# Reviewing a nanobody against an I36 peptidase inhibitor

An arginine stands out from a loop of the target, a protein of peptidase inhibitor family I36 or possibly one domain of it. Nearby strands carry a patch of aromatic residues and an aspartate. The binder is a nanobody, numbered sequentially along its chain and not by an antibody scheme. All structures and binding changes here are computed, and none is confirmed by measurement.

Target sequence: MRTRNTLAALFGATALVLGLGTTTAPGASAASGCWYSGSHWWCNNRVGAPVYGYKDLARLYPDSSRIVGYMYSNPSWFDFRYDGGLPEEYVGGPHPYRWEWTEADNGQWGWMKDTAISSETNTLPACW

Starting nanobody: QVKLQESGGGLVQPGGSLRLSCASSVPLSRFSIMGWYRQAPGKQRELVAGIASGRPFFYADSVKGRFTISRDDAKNTVFLQMNSLTTEDTAVYYCNAVTWTELGAEEYWGQGTQVTVSS

Computed backbone of the complex, before any changes:
């Protein structure tokens, strides 16, 4: 009889399926996270993504009005994330105020918008 | 309370080297950004070198290739190695640290150490 397996499968499927209401919401297709390798955190990023400057040298807050370089590699490494606060700038995407600190191909340090990174960036160290 | 104390300044001949130290009363992990500033007589204070999360991110053009910022977390100390010194490097050197918080940034300064490059 297959009915015993069906009942066990229903309970097992409910427990094993990410459909417990909290884990199968639309958008559960989040990309794989950034990963640590060779003393760096790596993420997949858009090829040619701009790296933006910072407002002043003492505090490094992101400055979307200035591009300091570009990132042509993918994957690339990123040191930490800034999640916004005071101050903050809207970026968009799943982390609406998030920026990632990196070195552009020309050697300039700055911020990439989170929307240019396809990996899940929650795994990166926060800057605080 | 956070205190930063510089040491290692002094008189040195052109072409010589010095290593500045900035001892912190708290672990360096409390800081988001640390840096060395300098102020020569009659000039504005300028950032010489900056380090964020253990990686140098900035050197002033006048010191690139000659100066190296580093930190030793076990010693709660930030260093500035200064090589190939010239008279133009004569200044008071200040250690600076910044902590980011949800409410903004908190900034800390040392008292400064004099570096004099003179024959």
């Amino acid at each position: 009889m297959r009915t015993r397996n069906t009942l066990a499968a229903l309970f097992g499927a409910t427990a094993l399926v990410l459909g417990l209401g909290t884990t199968t919401a639309p958008g559960a297709s989040a990309a794989s996270g950034c990963w640590y390798s060779g003393s760096h955190w790596w993420c997949n990023n858009r090829v040619g993504a701009p790296v933006y400057g910072y407002k002043d040298l003492a505090r490094l807050y992101p400055d979307s009005s200035r591009i300091v370089g570009y990132m042509y590699s993918n994957p690339s490494w990123f040191d930490f994330r800034y999640d916004g606060g005071l101050p903050e700038e809207y970026v968009g995407g799943p982390h609406p105020y998030r920026w990632e600190w990196t070195e552009a191909d020309n050697g300039q340090w700055g911020w990439m918008k989170d929307t240019a990174i396809s990996s899940e960036t929650n795994t990166l160290p926060a800057c605080w | 309370q956070v205190k930063l104390q510089e040491s290692g300044g002094g008189l040195v001949q052109p072409g010589g080297s010095l290593r500045l130290s900035c001892a912190s009363s708290v672990p360096l992990s409390r800081f988001s950004i640390m840096g060395w500033y300098r102020q020569a007589p009659g000039k504005q204070r300028e950032l010489v070198a900056g380090i964020a999360s253990g990686r140098p991110f900035f050197y002033a053009d006048s010191v690139k290739g000659r100066f190296t910022i580093s930190r030793d977390d076990a010693k709660n100390t930030v260093f500035l190695q200064m090589n190939s010194l010239t008279t133009e490097d004569t200044a008071v050197y200040y250690c600076n640290a910044v902590t980011w918080t949800e409410l903004g940034a908190e900034e800390y300064w040392g008292q400064g150490t004099q570096v004099t490059v003179s024959s």

## Tyrosine in place of Arg55, asparagine in place of Leu103

The binder's Arg55, in CDR2, forms a salt bridge with target Asp79, hydrogen-bonds to His40 and the Ser39 backbone, and rests against Trp109. Its Leu103, in CDR3, only grazes target Leu86. The predicted interaction loses much of its strength against the starting design. No reliable pose emerges. Losing the arginine's charge is a likely cause, though the replacements are not separated here.

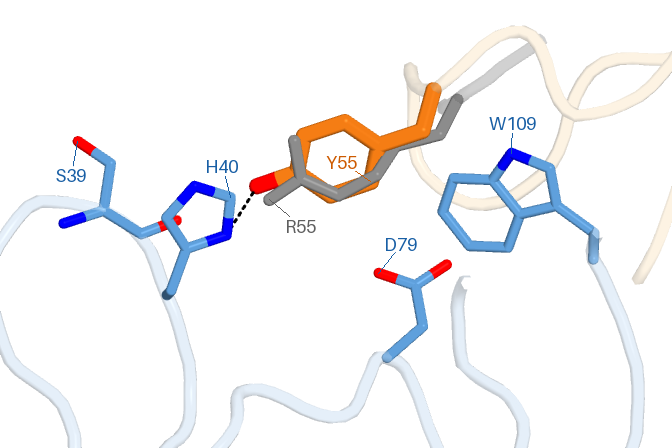
Tyrosine in place of Arg55 near target Ser39, His40, Asp79 and Trp109, with the old side chain gray, the new one orange and the target blue. Throughout, dashed lines are the polar contacts of just the one model drawn; the text counts only contacts that most of the models share.

## Isoleucine in place of Arg55

This candidate changes only the binder arginine that pairs with target Asp79. The replacement is predicted to be strongly affinity-reducing. The complex has no dependable arrangement, probably because a short hydrocarbon supplies neither charge nor hydrogen bonds.

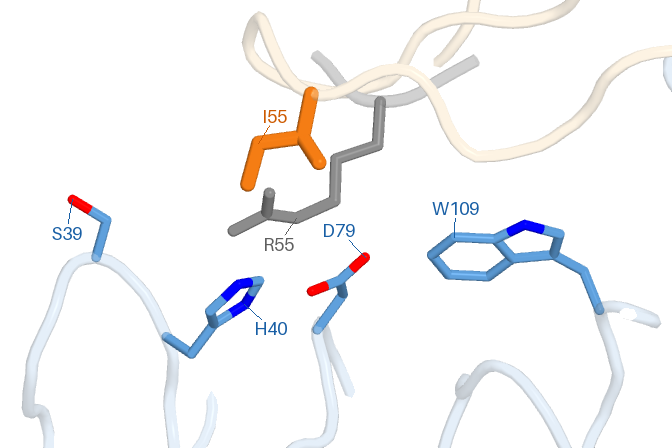
Isoleucine in place of Arg55, with target Ser39, His40, Asp79 and Trp109.

## Leucine in place of Val98, tyrosine in place of Trp100

In the binder's CDR3, Val98 brushes target Ala58 and Arg59. Binder Trp100 hydrogen-bonds to the target's Arg59 backbone and lies against Arg59, Leu60, Phe80, Trp111 and Cys127. In silico, the pair should lower affinity sharply. The pose becomes uncertain. Tyrosine may be unable to match the indole's breadth and hydrogen-bond geometry, but the leucine could also contribute.

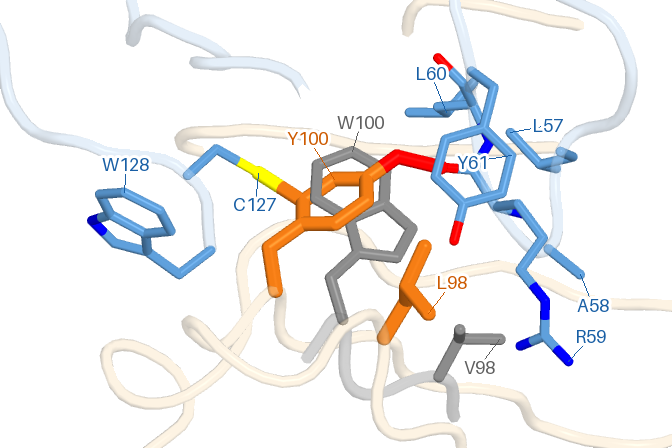
Tyrosine in place of Trp100 and leucine in place of Val98, with target Leu57 through Tyr61, Cys127 and Trp128.

## Glycine in place of Ser53

The binder's Ser53, in CDR2, sits against target Phe80. With glycine there, predicted affinity is roughly maintained relative to the starting design, which stays the best design so far. Glycine only skims target Phe80 and Met1, suggesting that the serine side chain adds little.

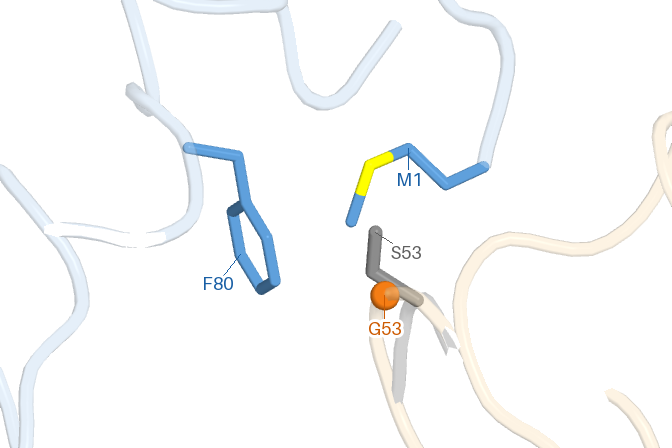
Glycine in place of Ser53, with target Met1 and Phe80.

## Isoleucine in place of Phe31

The binder's Phe31, in CDR1, has no consistent contact with the target. Given isoleucine, the binder is expected to bind about as strongly, and the replacement is not kept. Isoleucine also stays clear of the target, which plausibly explains the indifference.

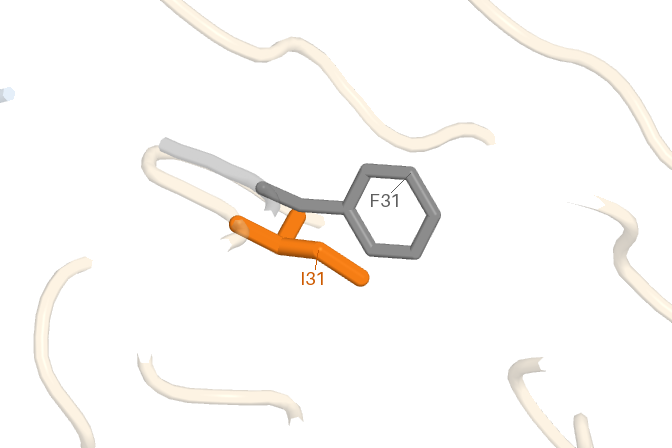
Isoleucine in place of Phe31, with no target residue close enough to draw.

## Tyrosine in place of Ile33

The binder's Ile33, in CDR1, nestles against target Arg59 and Leu60. For tyrosine here, the computed binding verdict is strongly unfavorable. No trustworthy pose results, perhaps because the ring cannot fit a space suited to isoleucine's compact, branched shape.

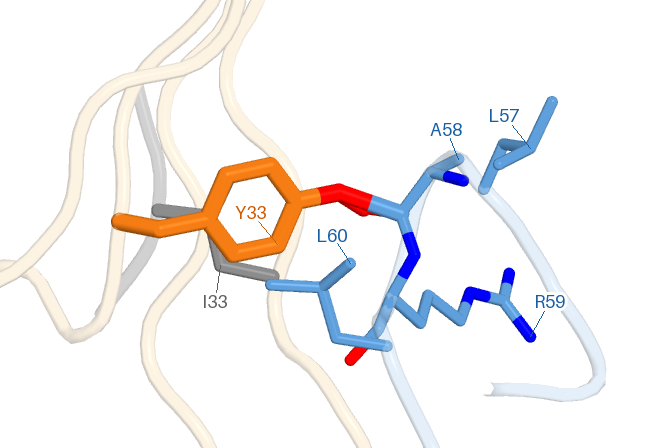
Tyrosine in place of Ile33, with target Leu57, Ala58, Arg59 and Leu60.

## Aspartate in place of Pro56

The binder's Pro56, in CDR2, makes only glancing contact with target Trp109. The aspartate variant's modelled interaction loses a great deal of strength against the best design so far. Its placement is uncertain, and so faint a contact hardly explains the loss. Proline may hold the loop in shape, or the new negative charge may be unwelcome near target Asp79.

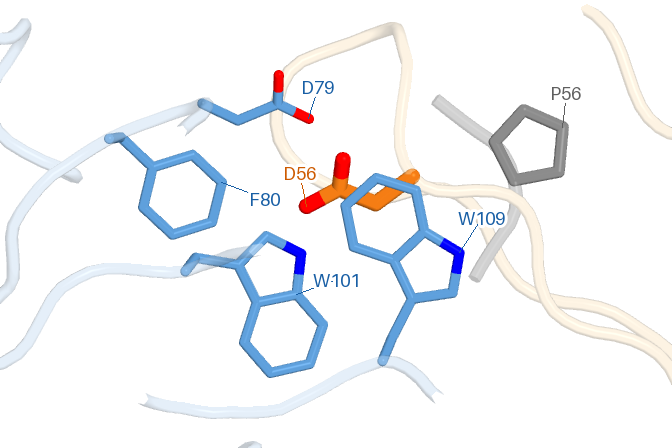
Aspartate in place of Pro56, laid onto the earlier design's pose, with target Asp79, Phe80, Trp101 and Trp109.

## Tyrosine in place of Phe57, isoleucine in place of Val98

The binder's Phe57, in CDR2, lies against target Leu60, Trp101 and Trp109, while its Val98 brushes target Ala58 and Arg59. Together the replacements are predicted to be affinity-enhancing, and both carry forward into the best design so far. Tyr57 keeps the ring's contacts and adds a hydrogen bond to the backbone of target Leu57, while Ile98 just reaches target Ala58. The new bond is an appealing explanation, but neither replacement is tested alone.

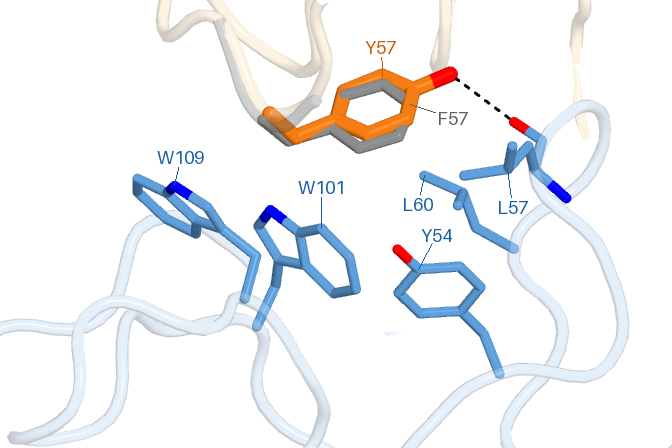
Tyrosine in place of Phe57, with target Tyr54, Leu57, Leu60, Trp101 and Trp109.

## Proline in place of Arg55

The binder's Arg55 still engages target Ser39, His40, Asp79 and Trp109. In silico, proline should lower affinity greatly. No convincing complex forms. Like tyrosine and isoleucine, proline cannot make the salt bridge, which points to the charge as the common loss.

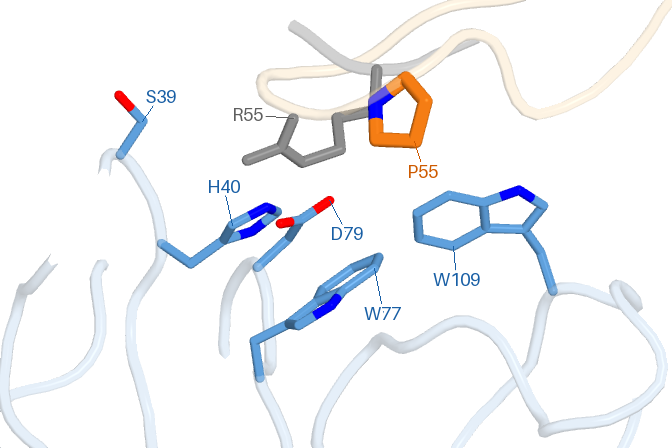
Proline in place of Arg55, laid onto the earlier design's pose, with target Ser39, His40, Trp77, Asp79 and Trp109.

## Methionine in place of Ile33, glutamine in place of Pro56

Binder Ile33 meets target Arg59 and Leu60, and binder Pro56 grazes target Trp109. Predicted affinity decreases steeply from the best design so far. The pose is unresolved. Both replacements introduce flexible side chains where constrained ones stood, and this candidate cannot apportion the loss.

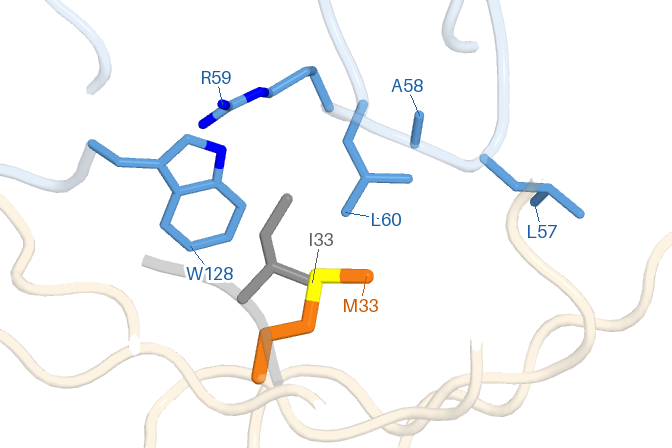
Methionine in place of Ile33, with target Leu57 through Leu60 and Trp128.

## Tyrosine in place of Ile98

The binder's Ile98 makes only light contact with target Ala58. With tyrosine there, the binder is expected to bind much less strongly. The ring presses against target Arg59 and hydrogen-bonds to Tyr61, but other contacts disappear. Binder Trp100 loses its bond to the Arg59 backbone, Glu102 its backbone bond to target Leu86, and Ala105 its contact with Arg59. The bulky ring seems to gain its contacts by displacing the rest of CDR3.

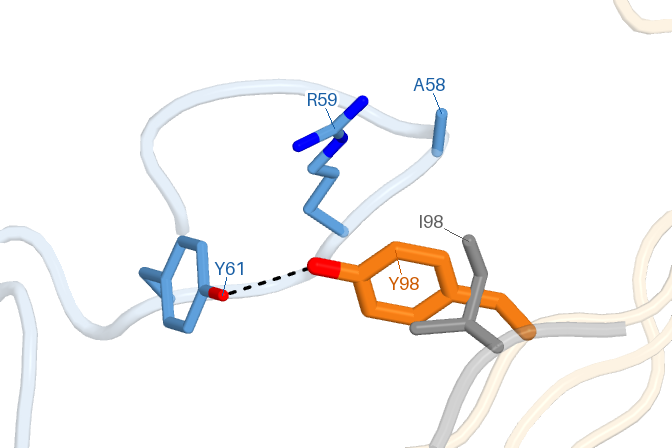
Tyrosine in place of Ile98, with target Ala58, Arg59 and Tyr61.

## Methionine in place of Ile33

Here the binder's Ile33, against target Arg59 and Leu60, changes alone. The predicted verdict on binding is heavily unfavorable. No credible pose is found, so methionine is enough to account for the earlier loss alongside Gln56, whose own effect remains unknown. Hydrophobicity without isoleucine's shape appears insufficient.

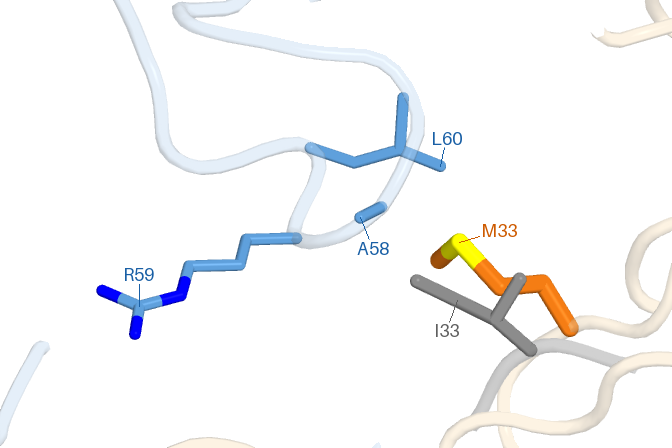
Methionine in place of Ile33, with target Ala58, Arg59 and Leu60.

## Histidine in place of Ile98, phenylalanine in place of Leu103

Binder Ile98 and Leu103 lightly touch target Ala58 and Leu86, respectively. The computed interaction loses strength against the best design so far. His98 hydrogen-bonds to the target's Ala58 backbone and leans on Ala58 and Arg59, while Phe103 finds no lasting contact. A ring at 98 may again fit poorly despite its added contacts, though either replacement could be responsible.

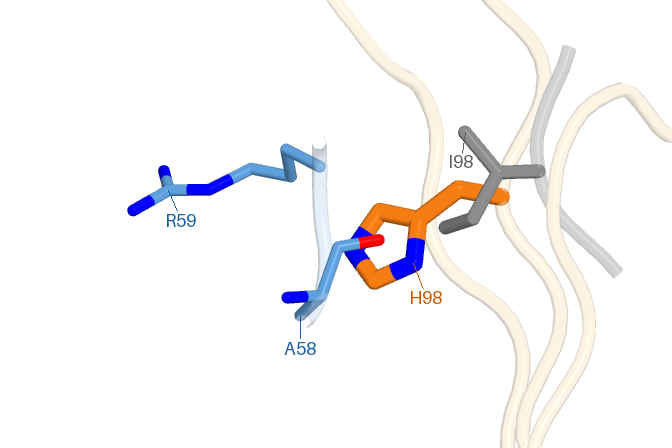
Histidine in place of Ile98, with target Ala58 and Arg59.

## Glycine in place of Ile33

This candidate removes the binder side chain that meets target Arg59 and Leu60. The change is modelled as severely affinity-reducing. The binder has no well-defined placement. With larger, more flexible and absent side chains all faring badly, this position likely needs a close match in shape.

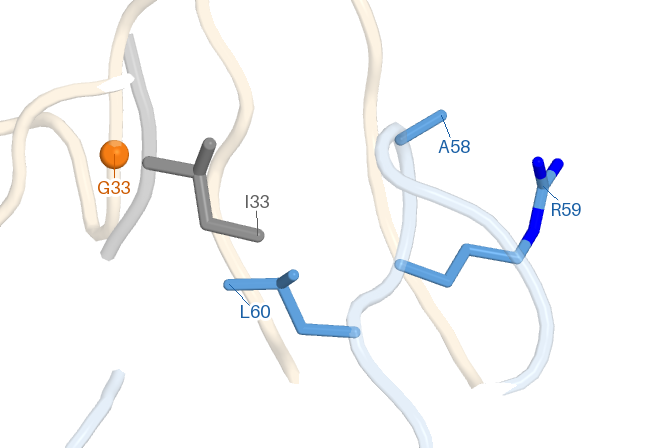
Glycine in place of Ile33, with target Ala58, Arg59 and Leu60.

## Threonine in place of Ser32, valine in place of Glu107

The binder's Ser32, in CDR1, hydrogen-bonds to the backbone of target Cys127, and its Glu107, in CDR3, forms a salt bridge with target Arg59. In silico, these replacements should lower affinity markedly. The pose is unreliable. Valine cannot balance the arginine's charge, a plausible cause, but threonine's extra methyl may also interfere.

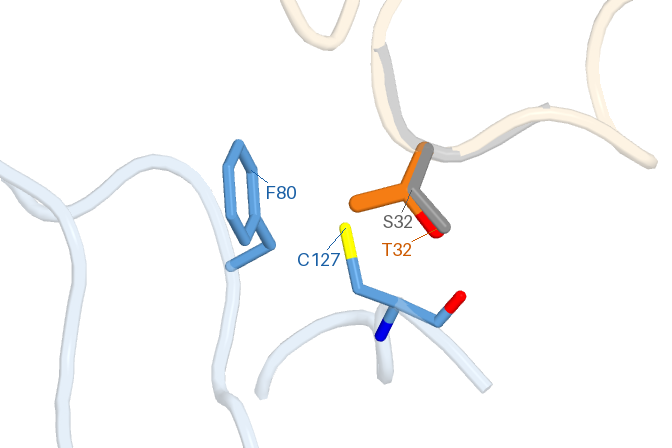
Threonine in place of Ser32, laid onto the earlier design's pose, with target Phe80 and Cys127.

## Valine in place of Tyr57, valine in place of Glu102

Binder Tyr57 bonds to the target's Leu57 backbone and lies against Leu60, Trp101 and Trp109. Binder Glu102, in CDR3, shares a backbone-to-backbone hydrogen bond with target Leu86. Predicted affinity falls far below that of the best design so far. No pose is secure. Valine at 57 gives up both ring and hydroxyl, whereas the bond at 102 could in principle survive, so 57 is the likelier cause, though it is not isolated.

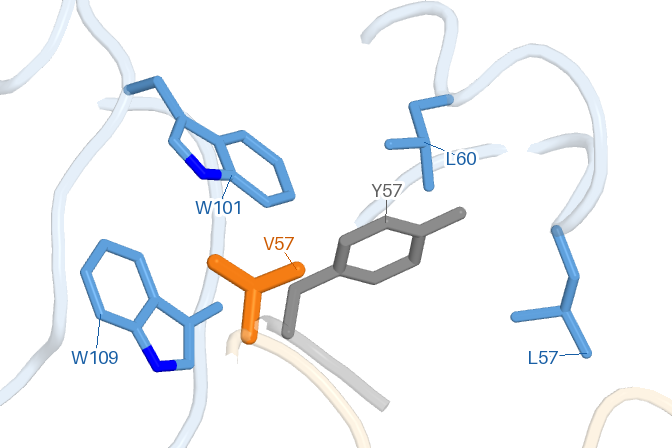
Valine in place of Tyr57, with target Leu57, Leu60, Trp101 and Trp109.

## Arginine in place of Gly54

The binder's Gly54, in CDR2, has no persistent target contact. With arginine there, the binder is predicted to bind more strongly, and this becomes the best design so far. Arg54 makes no persistent contact either, so the contacts do not explain the gain. An effect on loop shape or longer-range electrostatics is possible.

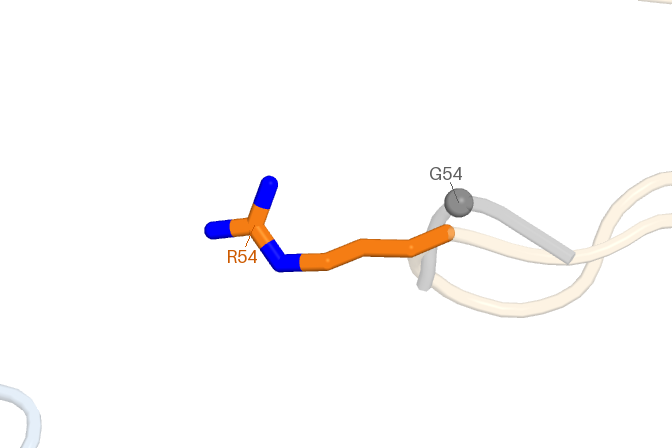
Arginine in place of Gly54, with no target residue close enough to draw.

## Valine in place of Ala52

The binder's Ala52, in CDR2, rests on target Phe80. For valine, the computed binding verdict is favorable against the best design so far, and the replacement is kept. Val52 reaches target Leu60 and Trp101 as well as Phe80, probably filling a hydrophobic hollow. That appears to outweigh the loss of hydrogen bonds from binder Ser32 to target Cys127 and from binder Arg55 to target Ser39 and His40.

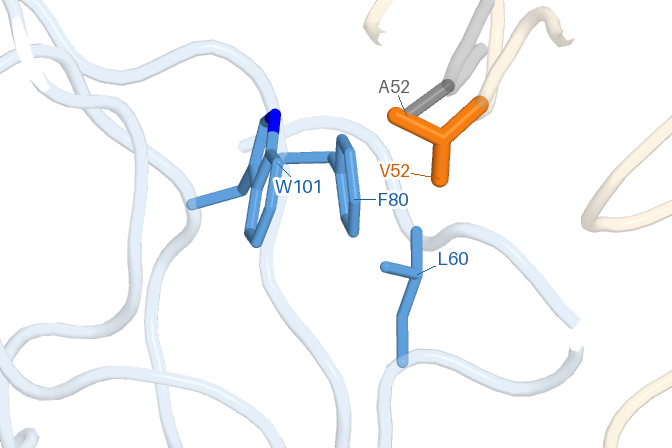
Valine in place of Ala52, with target Leu60, Phe80 and Trp101.

## The resulting design

The best design overall carries Val52, Arg54, Tyr57 and Ile98. It is predicted to bind far better than the starting nanobody, with a confidently modelled interface.

Final nanobody: QVKLQESGGGLVQPGGSLRLSCASSVPLSRFSIMGWYRQAPGKQRELVAGIVSRRPYFYADSVKGRFTISRDDAKNTVFLQMNSLTTEDTAVYYCNAITWTELGAEEYWGQGTQVTVSS

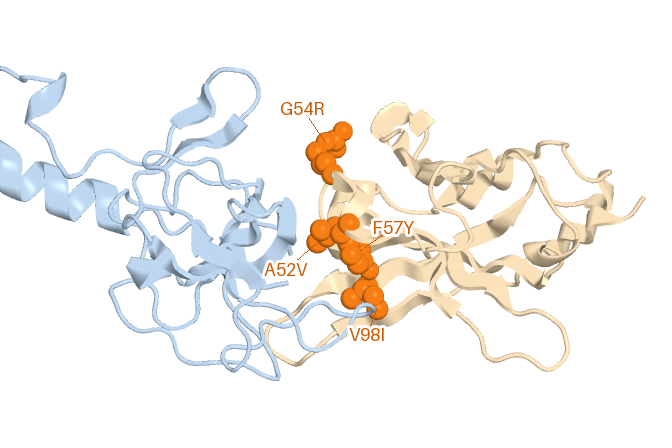
The final complex, with the target pale blue, the binder pale orange and the side chains that differ from the start as orange spheres.

## What this target wants

The predictions favor a hydrophobic center with complementary charges beside it. At the target's Leu57 to Tyr61 loop, they favor binder Ile33 against Arg59 and Leu60, and Tyr57 bonding to the Leu57 backbone, with binder Leu47 and Phe58 also against that leucine. Binder Val52 supplies a small branched side chain among target Leu60, Phe80 and Trp101. Binder Trp100 bonds to the target's Arg59 backbone and spans Tyr61, Phe80, Tyr82, Trp111 and Cys127.

For charge, the models favor binder Arg55 opposite target Asp79, a salt bridge that persists even when the arginine's other hydrogen bonds go. They also retain binder Glu107 opposite target Arg59, although the case for Glu107, Trp100 and Tyr57 rests on paired replacements. Arginine at binder position 54 is favored without a clear structural reason, while positions 31 and 53 tolerate the changes tried.

The predictions argue against uncharged residues at binder position 55, reshaping Ile33, aspartate at 56 and bulky rings at 98, where valine or isoleucine fits. They favor an added contact that leaves the salt bridges and CDR3's hold on the target's arginine loop intact.